The target was [ribosomal protein bS18]-alanine N-acetyltransferase from Pseudomonadota, or possibly one domain of it. The site comprised several strands and their neighboring loops, faced by helices 1 and 4 of a 94-residue minibinder.

Target sequence: MRFIELEAKDLPHVQQIDKAANLTPWTLHNYQQSLEDPNHYLLGLVNDNDELIATCVYSLVMDEAEILQLVVDKNFQGNGYGYLLLKQVCNILSQTATQLFLEVRVGNTTAINLYHKLGFNIVGKRKNYYHVNGKYVDAILMAKTFLTFGDEE

Starting binder sequence: SELRDELDVMLANVAYARRNPDASPHAVELMREFAGRIAGDPGAARELLALADELEAAYADYKSGRLDLEQFREWHAGFMRRLLALMNDYLRRQ

Predicted starting complex, target first:
């Protein structure tokens, strides 16, 4: 297992993984816009066979970061790879960020539990944020802060 | 630990207040609750209560229009650094 910075050549495959795994996938254009954005970062997890397992897009502006998209290839789900990738993103961000935010669909309990394990806490709600199968669904807002000393379990 | 979980909840809500100043009253409440939890370190507890008073006052200034959103966010950035420094120092001494 290793982490890679995603490149333009990777984006069609990233998008295919996203579309197969998520209710609200990003378009190829969304990924291209992020790759061109100087405040956005695209990190991938690959196995020893160079298969792309998971991807994360995040932003950092000054000391404030946000997870913009996280996807695990459906064929590799249930193995803790989402946790592994997001933990690495947190390790990277701990050097420069004080705050990390994300939004997650109400009812996505697997993702919410994963975020809690990484030290995220629910801080708010956005009504009717997602449009899924003809219905509006709320988003839960979660936040994590980064402490530099006394990180005791 | 339960104490660390409470710290993380408080900090997350304080961080959120930068994006949504109306979350400040809840963040202030959590800061005051956590100050009670660390009363065994009266210096740290007193400093945390003082920071809670600052957030309460900044929110009042925001609600009255004495601070606009951009001014509140700029103030909050410095405020958050001071809060994190205090909590890091507290944790280091534990």
């Amino acid at each position: 297992m290793r982490f890679i910075e995603l490149e333009a050549k990777d984006l069609p495959h990233v998008q295919q993984i996203d579309k197969a795994a998520n209710l609200t996938p990003w378009t190829l254009h969304n990924y291209q816009q992020s790759l061109e954005d100087p405040n956005h970062y695209l990190l991938g997890l690959v196995n020893d066979n160079d298969e792309l397992i998971a991807t994360c897009v995040y932003s950092l502006v000054m000391d404030e970061a946000e997870i913009l998209q996280l996807v695990v290839d459906k064929n590799f789900q249930g193995n803790g790879y989402g946790y592994l990738l997001l933990k690495q993103v947190c390790n990277i961000l701990s050097q420069t960020a004080t705050q990390l935010f994300l939004e997650v669909r109400v009812g996505n309990t697997t993702a919410i539990n994963l975020y809690h394990k990484l030290g995220f806490n629910i801080v708010g709600k956005r009504k009717n944020y997602y449009h899924v199968n003809g219905k509006y669904v709320d988003a839960i807002l979660m936040a994590k802060t980064f402490l530099t000393f006394g990180d005791e379990e | 630990s339960e104490l660390r979980d409470e710290l993380d909840v408080m900090l997350a809500n304080v961080a959120y207040a930068r994006r949504n100043p109306d979350a400040s009253p809840h963040a202030v409440e959590l800061m005051r609750e956590f100050a009670g939890r660390i009363a065994g370190d009266p210096g740290a507890a007193r400093e945390l209560l003082a920071l809670a008073d600052e957030l309460e006052a900044a929110y009042a200034d925001y609600k009255s229009g004495r601070l606009d959103l951009e001014q509140f966010r700029e103030w909050h950035a410095g405020f958050m650094r001071r809060l994190l420094a205090l909590m890091n120092d507290y944790l280091r001494r534990q």

The target offered hydrophobic side chains, including Phe101, Val123, Leu141, Leu147 and Phe149, and an acidic patch of Asp63, Glu64 and Glu66. Each trial made two replacements in the baseline, the best binder up to that point. All structures and binding outcomes described here came from computation, not experiment.

## Trial 1: positions 8 and 16

Asp8 to Gln was paired with Tyr16 to Met. The aspartate had grazed target Asn121 and Leu147, while the tyrosine lay against target Phe101, Val123 and Leu141. Where these replacements were made, predicted affinity slipped, and the baseline stood. Gln8 hydrogen-bonded to the backbone of target Thr145, but Met16 kept only Leu141, and binder Arg19 lost its salt bridge to target Glu64. Reduced hydrophobic coverage may have outweighed the new bond.

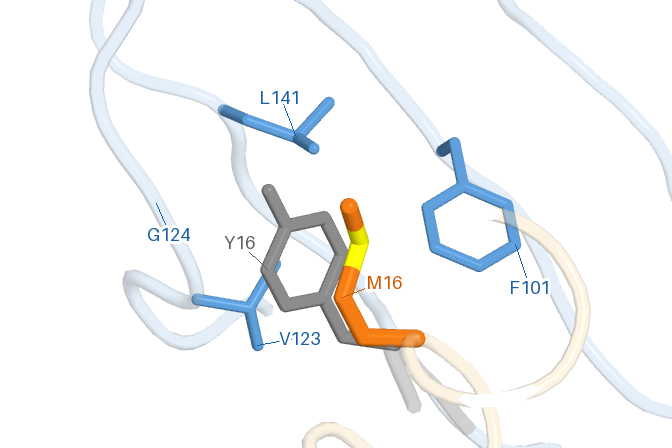
Tyr16 to Met, with the old side chain in gray, the new in orange, and target Phe101, Val123 and Leu141 in blue. Each close-up shows one of several predicted models, with close polar atoms joined by dashes; the discussion ignores those that don't recur across predictions.

## Trial 2: positions 9 and 88

Val9 to Glu accompanied Asn88 to Asp. The valine had rested on target Asn121; the asparagine had contacted target Leu147 and Thr148 and hydrogen-bonded to the backbone of Thr148 and Phe149. In predicted binding, the variant was improved, and it became the baseline. Glu9 only brushed Asn121, whereas Asp88 retained the asparagine's contacts and added a hydrogen bond to Thr148. A carboxylate may suit this loop's hydrogen-bond donors, although neither replacement was tested alone.

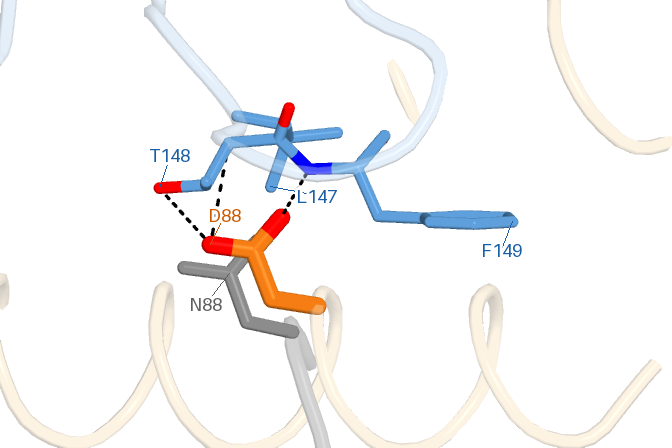
Asn88 to Asp, with target Leu147, Thr148 and Phe149.

## Trial 3: positions 8 and 92

Asp8 to Ile was combined with Arg92 to Ile. The aspartate had made a backbone hydrogen bond with target Asn121, and the arginine had leaned on target Phe149. The expected effect on affinity was strongly detrimental, and both were discarded. Ile8 met target Gly119 instead, Ile92 stayed on Phe149, and binder Tyr16 left target Phe101. Position 8 may prefer a short polar side chain.

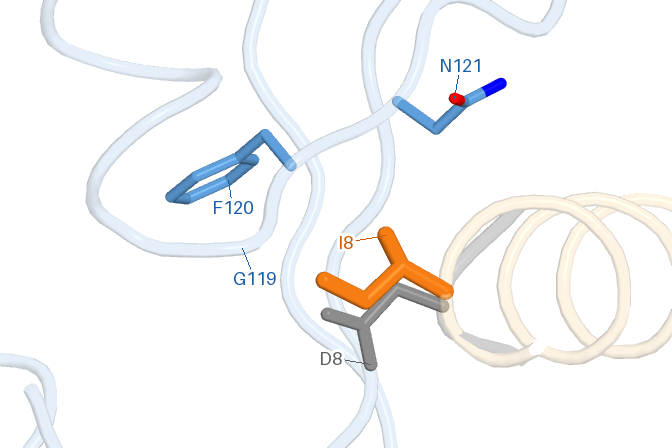
Asp8 to Ile, with target Gly119, Phe120 and Asn121.

## Trial 4: positions 7 and 18

Leu7 to Phe altered a residue lying on target Leu147, and Arg18 to Lys one salt-bridged to target Asp63. Scoring the pair suggested much poorer binding, so the baseline was retained. The variant could not be placed reliably on the target, leaving no contacts to explain the loss.

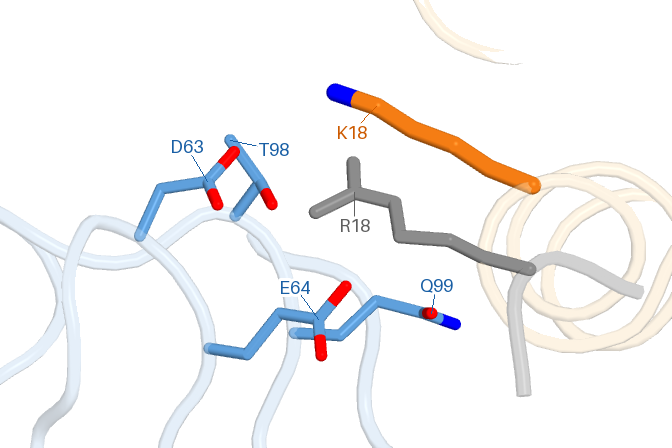
Arg18 to Lys, with target Asp63, Glu64 and Gln99.

## Trial 5: positions 15 and 91

Ala15 to Gln and Leu91 to Met changed residues that sat against target Gln99 and Phe149, respectively. The pair was highly unfavorable for predicted binding and was dropped. No dependable model of the complex emerged. Glutamine may have been too long for the alanine's space, but the methionine could also have contributed.

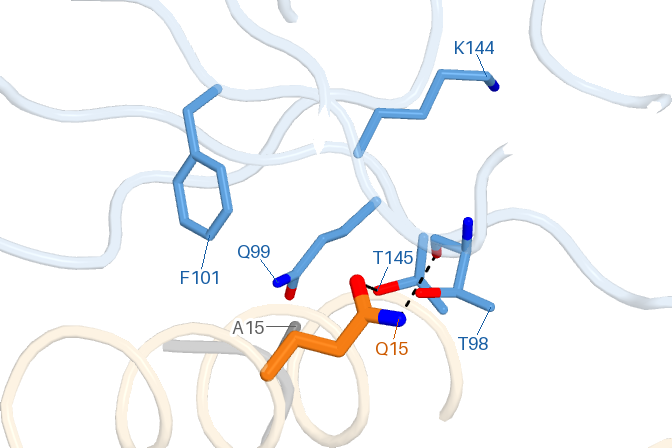
Ala15 to Gln, with target Gln99, Phe101 and Thr145.

## Trial 6: positions 12 and 88

Ala12 to Tyr came with Asp88 to His. The alanine had abutted target Ala143, and the aspartate had hydrogen-bonded to target Thr148 and Phe149. The computed verdict was greatly reduced binding, and neither was kept. The binder's position became uncertain. Crowding against the strand and disruption of the loop's hydrogen bonds were both plausible causes.

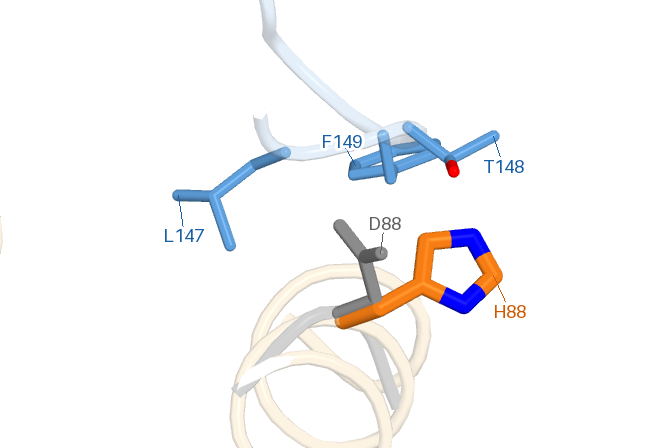
Asp88 to His, overlaid on the baseline's pose, with target Leu147, Thr148 and Phe149.

## Trial 7: positions 9 and 12

Glu9 to Lys reversed a charge at the edge of target Asn121, while Ala12 to Glu enlarged the residue against target Ala143. Where both were made, modelled affinity fell steeply, leaving the baseline in place. No convincing bound arrangement was found. Burying a larger, charged group at position 12 may have been costly.

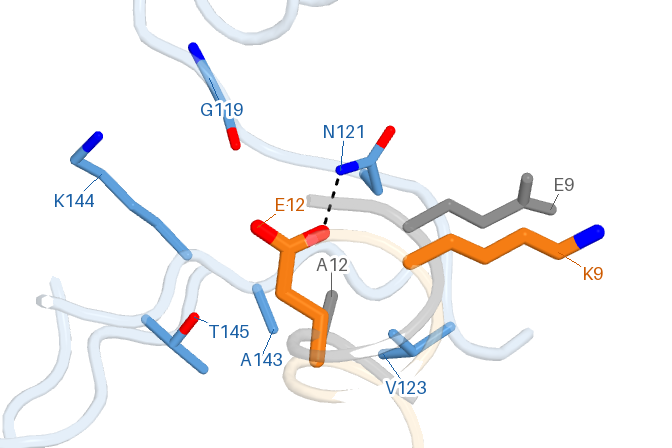
Ala12 to Glu and Glu9 to Lys, with target Asn121, Val123 and Ala143.

## Trial 8: positions 73 and 91

Arg73 to Tyr was paired with Leu91 to Phe. The arginine had formed a salt bridge with target Glu64, and the leucine had contacted target Phe149. In computed binding, the variant was severely impaired and was set aside. Tyr73 hydrogen-bonded to Glu64 and Phe91 still met Phe149, but binder Arg19, Met80 and Leu84 lost contacts with target Glu66, Thr145 and Leu147, respectively. Weaker charge pairing and looser seating of helix 4 probably contributed.

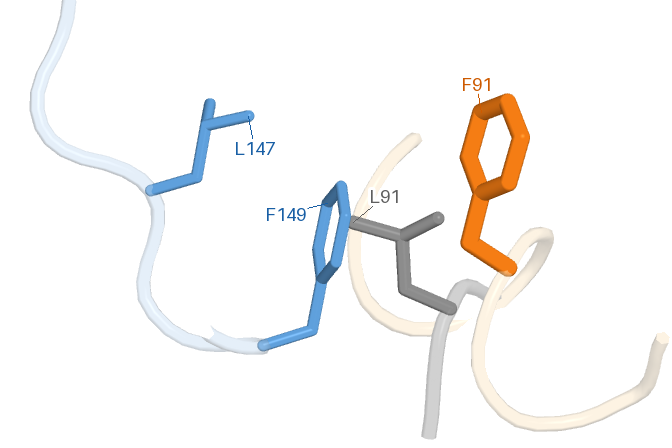
Leu91 to Phe, with target Leu147 and Phe149.

## Trial 9: positions 13 and 43

Asn13 to His accompanied Gly43 to Glu. The asparagine had skimmed target Ile122 and Val123; the glycine, in helix 3, had no consistent target contact. The expected effect on affinity was beneficial, and both entered the baseline. His13 hydrogen-bonded to the Ile122 backbone and rested on Val123, while binder Arg18 gained a hydrogen bond to target Gln99. Glu43 remained unengaged, making the ring's fit against the strand the likelier explanation, though it was not isolated.

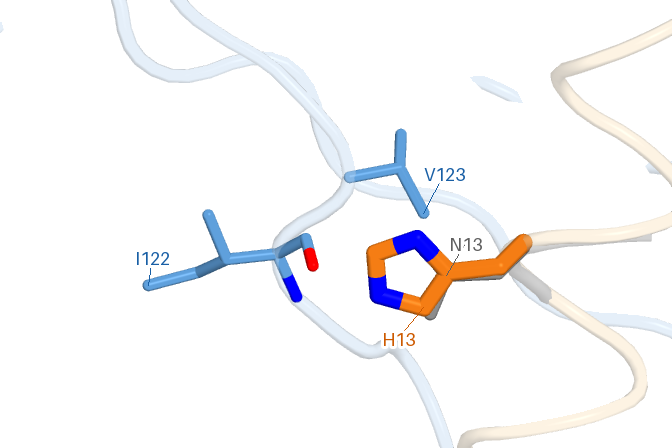
Asn13 to His, with target Ile122 and Val123.

## Trial 10: positions 19 and 77

Arg19 to Leu was combined with Ala77 to Arg. Arg19 had salt-bridged to target Glu64 and Glu66 and touched target Phe101, whereas Ala77 had no regular partner. The pair was favorable for predicted binding and was carried forward. Leu19 kept the Phe101 contact, although binder Tyr16 lost it. Arg77 lay along target Met62 and Asp63, forming a salt bridge with the latter. This new attachment to the acidic patch may have offset the bridges given up.

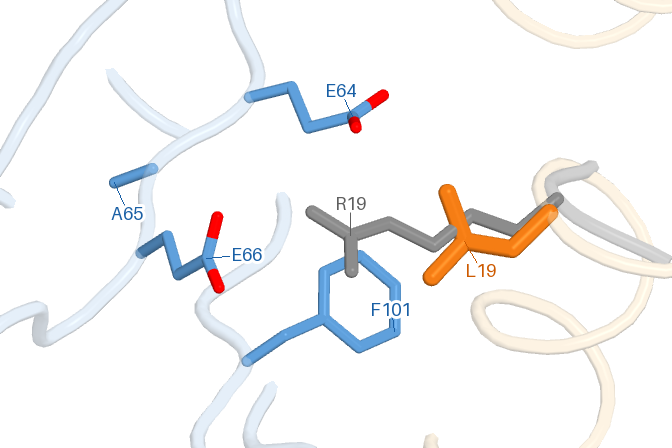
Arg19 to Leu, with target Glu64, Glu66 and Phe101.

## Trial 11: positions 77 and 81

Arg77 to Phe changed the residue on target Met62 and Asp63, and Arg81 to Met one that lightly touched target Asp63 and Thr98. The computed verdict was reduced binding, so the baseline held. Phe77 still covered Met62 and Asp63 but without the salt bridge, and Met81 settled against Asp63 and Thr98. Nonpolar contact apparently could not replace positive charge beside this acidic loop.

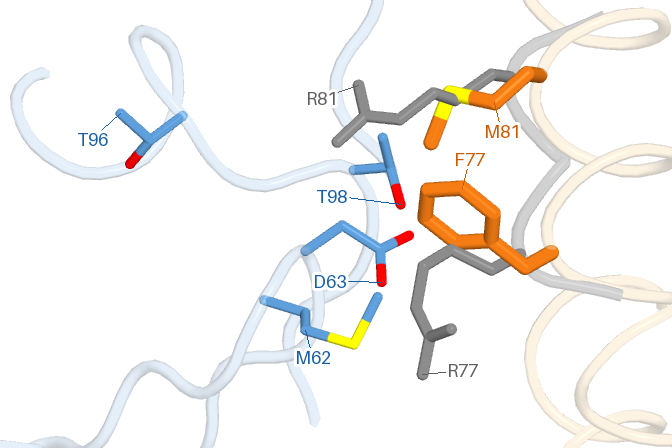
Arg77 to Phe and Arg81 to Met, with target Met62, Asp63 and Thr98.

## Trial 12: positions 12 and 77

Ala12 to Phe came with Arg77 to Lys. The alanine had nestled against target Asn121 and Ala143, and the arginine had engaged target Met62 and Asp63. Scoring suggested far poorer binding, and the pair was rejected. No trustworthy complex was obtained. Since lysine preserved the charge, bulk at position 12 seemed the more probable cause.

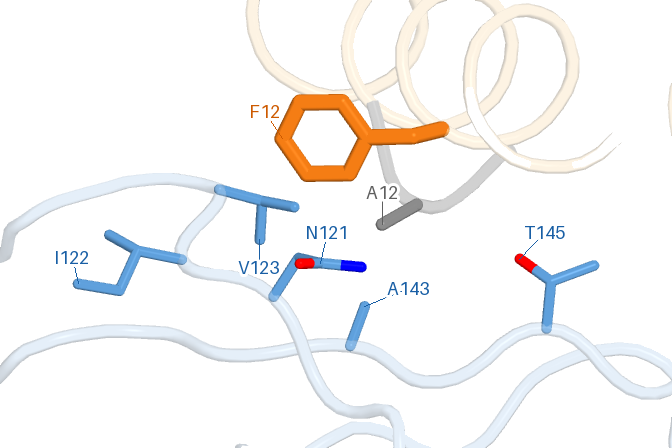
Ala12 to Phe, with target Asn121, Val123 and Ala143.

## Trial 13: positions 13 and 92

His13 to Tyr altered the partner of target Ile122 and Val123, and Arg92 to Leu a partner of target Phe149. Where these were made, predicted affinity was roughly preserved, and the baseline was not replaced. Tyr13 reproduced the histidine's hydrogen bond and packing, and Leu92 stayed on Phe149. Either polar ring therefore seemed adequate at position 13, and charge seemed dispensable at 92.

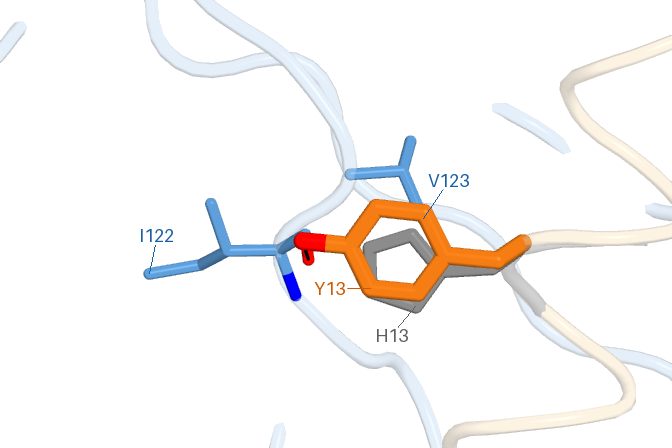
His13 to Tyr, with target Ile122 and Val123.

## Trial 14: positions 19 and 91

Leu19 to Ala and Leu91 to Lys changed leucines resting on target Phe101 and Phe149, respectively. In modelled binding, the variant was greatly impaired and was not retained. Ala19 made no lasting contact, and Lys91 only grazed target Leu147 and Phe149 through Asp151. Both phenylalanines probably benefited from a sizeable nonpolar partner.

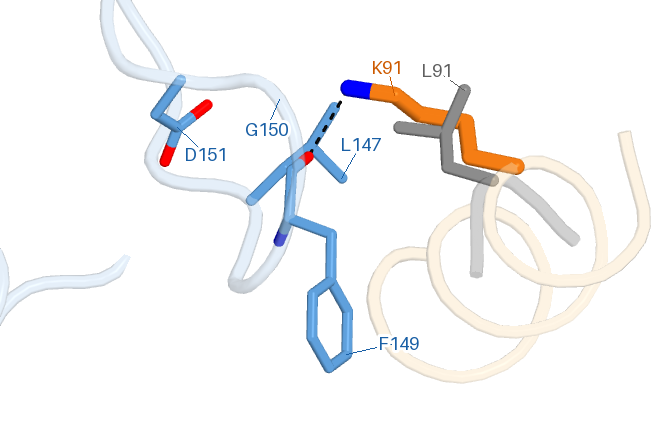
Leu91 to Lys, with target Leu147, Phe149, Gly150 and Asp151.

## Trial 15: positions 84 and 92

Leu84 to Lys was paired with Arg92 to Pro. The leucine had spanned target Thr98 and Leu147, and the arginine had contacted target Phe149. The pair was strongly unfavorable for predicted binding, and the baseline remained. Lys84 kept only Leu147. Pro92 still touched Phe149, but binder Asp88 lost its hydrogen bond to that residue's backbone. Charge in a hydrophobic contact, or helix distortion by proline, could have been responsible.

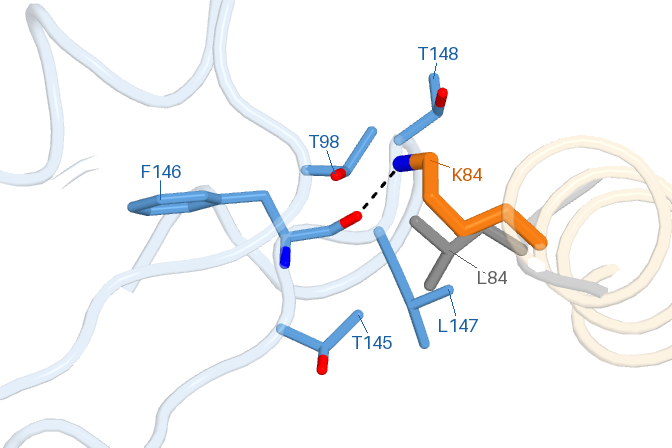
Leu84 to Lys, with target Thr98, Thr145 and Leu147.

## The resulting design

The best design carried Val9 to Glu, Asn13 to His, Arg19 to Leu, Gly43 to Glu, Ala77 to Arg and Asn88 to Asp. It was predicted to bind far better than the starting binder, with a confidently modelled interface.

Final binder sequence: SELRDELDEMLAHVAYARLNPDASPHAVELMREFAGRIAGDPEAARELLALADELEAAYADYKSGRLDLEQFREWHRGFMRRLLALMDDYLRRQ

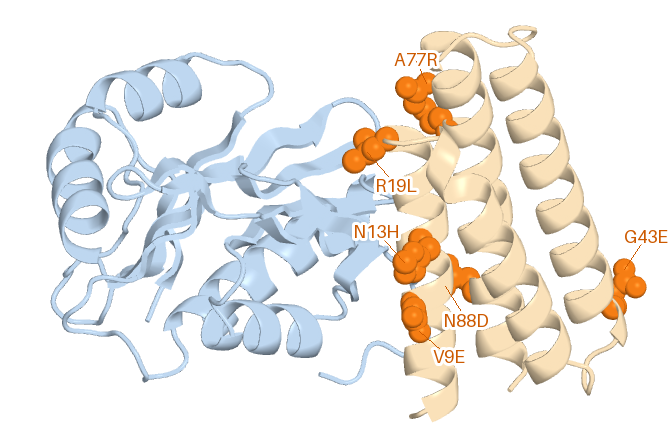
The final complex, with the target in pale blue, the binder in pale orange, and side chains differing from the start as orange spheres.

Because replacements came in pairs, preferences at single positions remained inferences. On binder helix 1, the predictions favored alanine at 12 and 15, a hydrogen-bonding ring at 13, and substantial hydrophobic side chains around them: Leu7 and Leu11 on target Leu147, Tyr16 on target Val123 and Leu141, and Leu19 on target Phe101. On helix 4, they favored Leu84 and Leu91 against target Leu147 and Phe149, with Asp88 accepting hydrogen bonds from that loop's backbone. Binder arginines at 18, 73 and 77 complemented target Asp63 and Glu64. The predictions disfavored variants that enlarged position 12 or 15, shrank 19 to alanine, removed the positive charge at 73 or 77, or replaced the leucines at 7, 84 or 91. Position 92 appeared to tolerate leucine, whereas variants with isoleucine or proline, both less suited to a helix, fared much worse.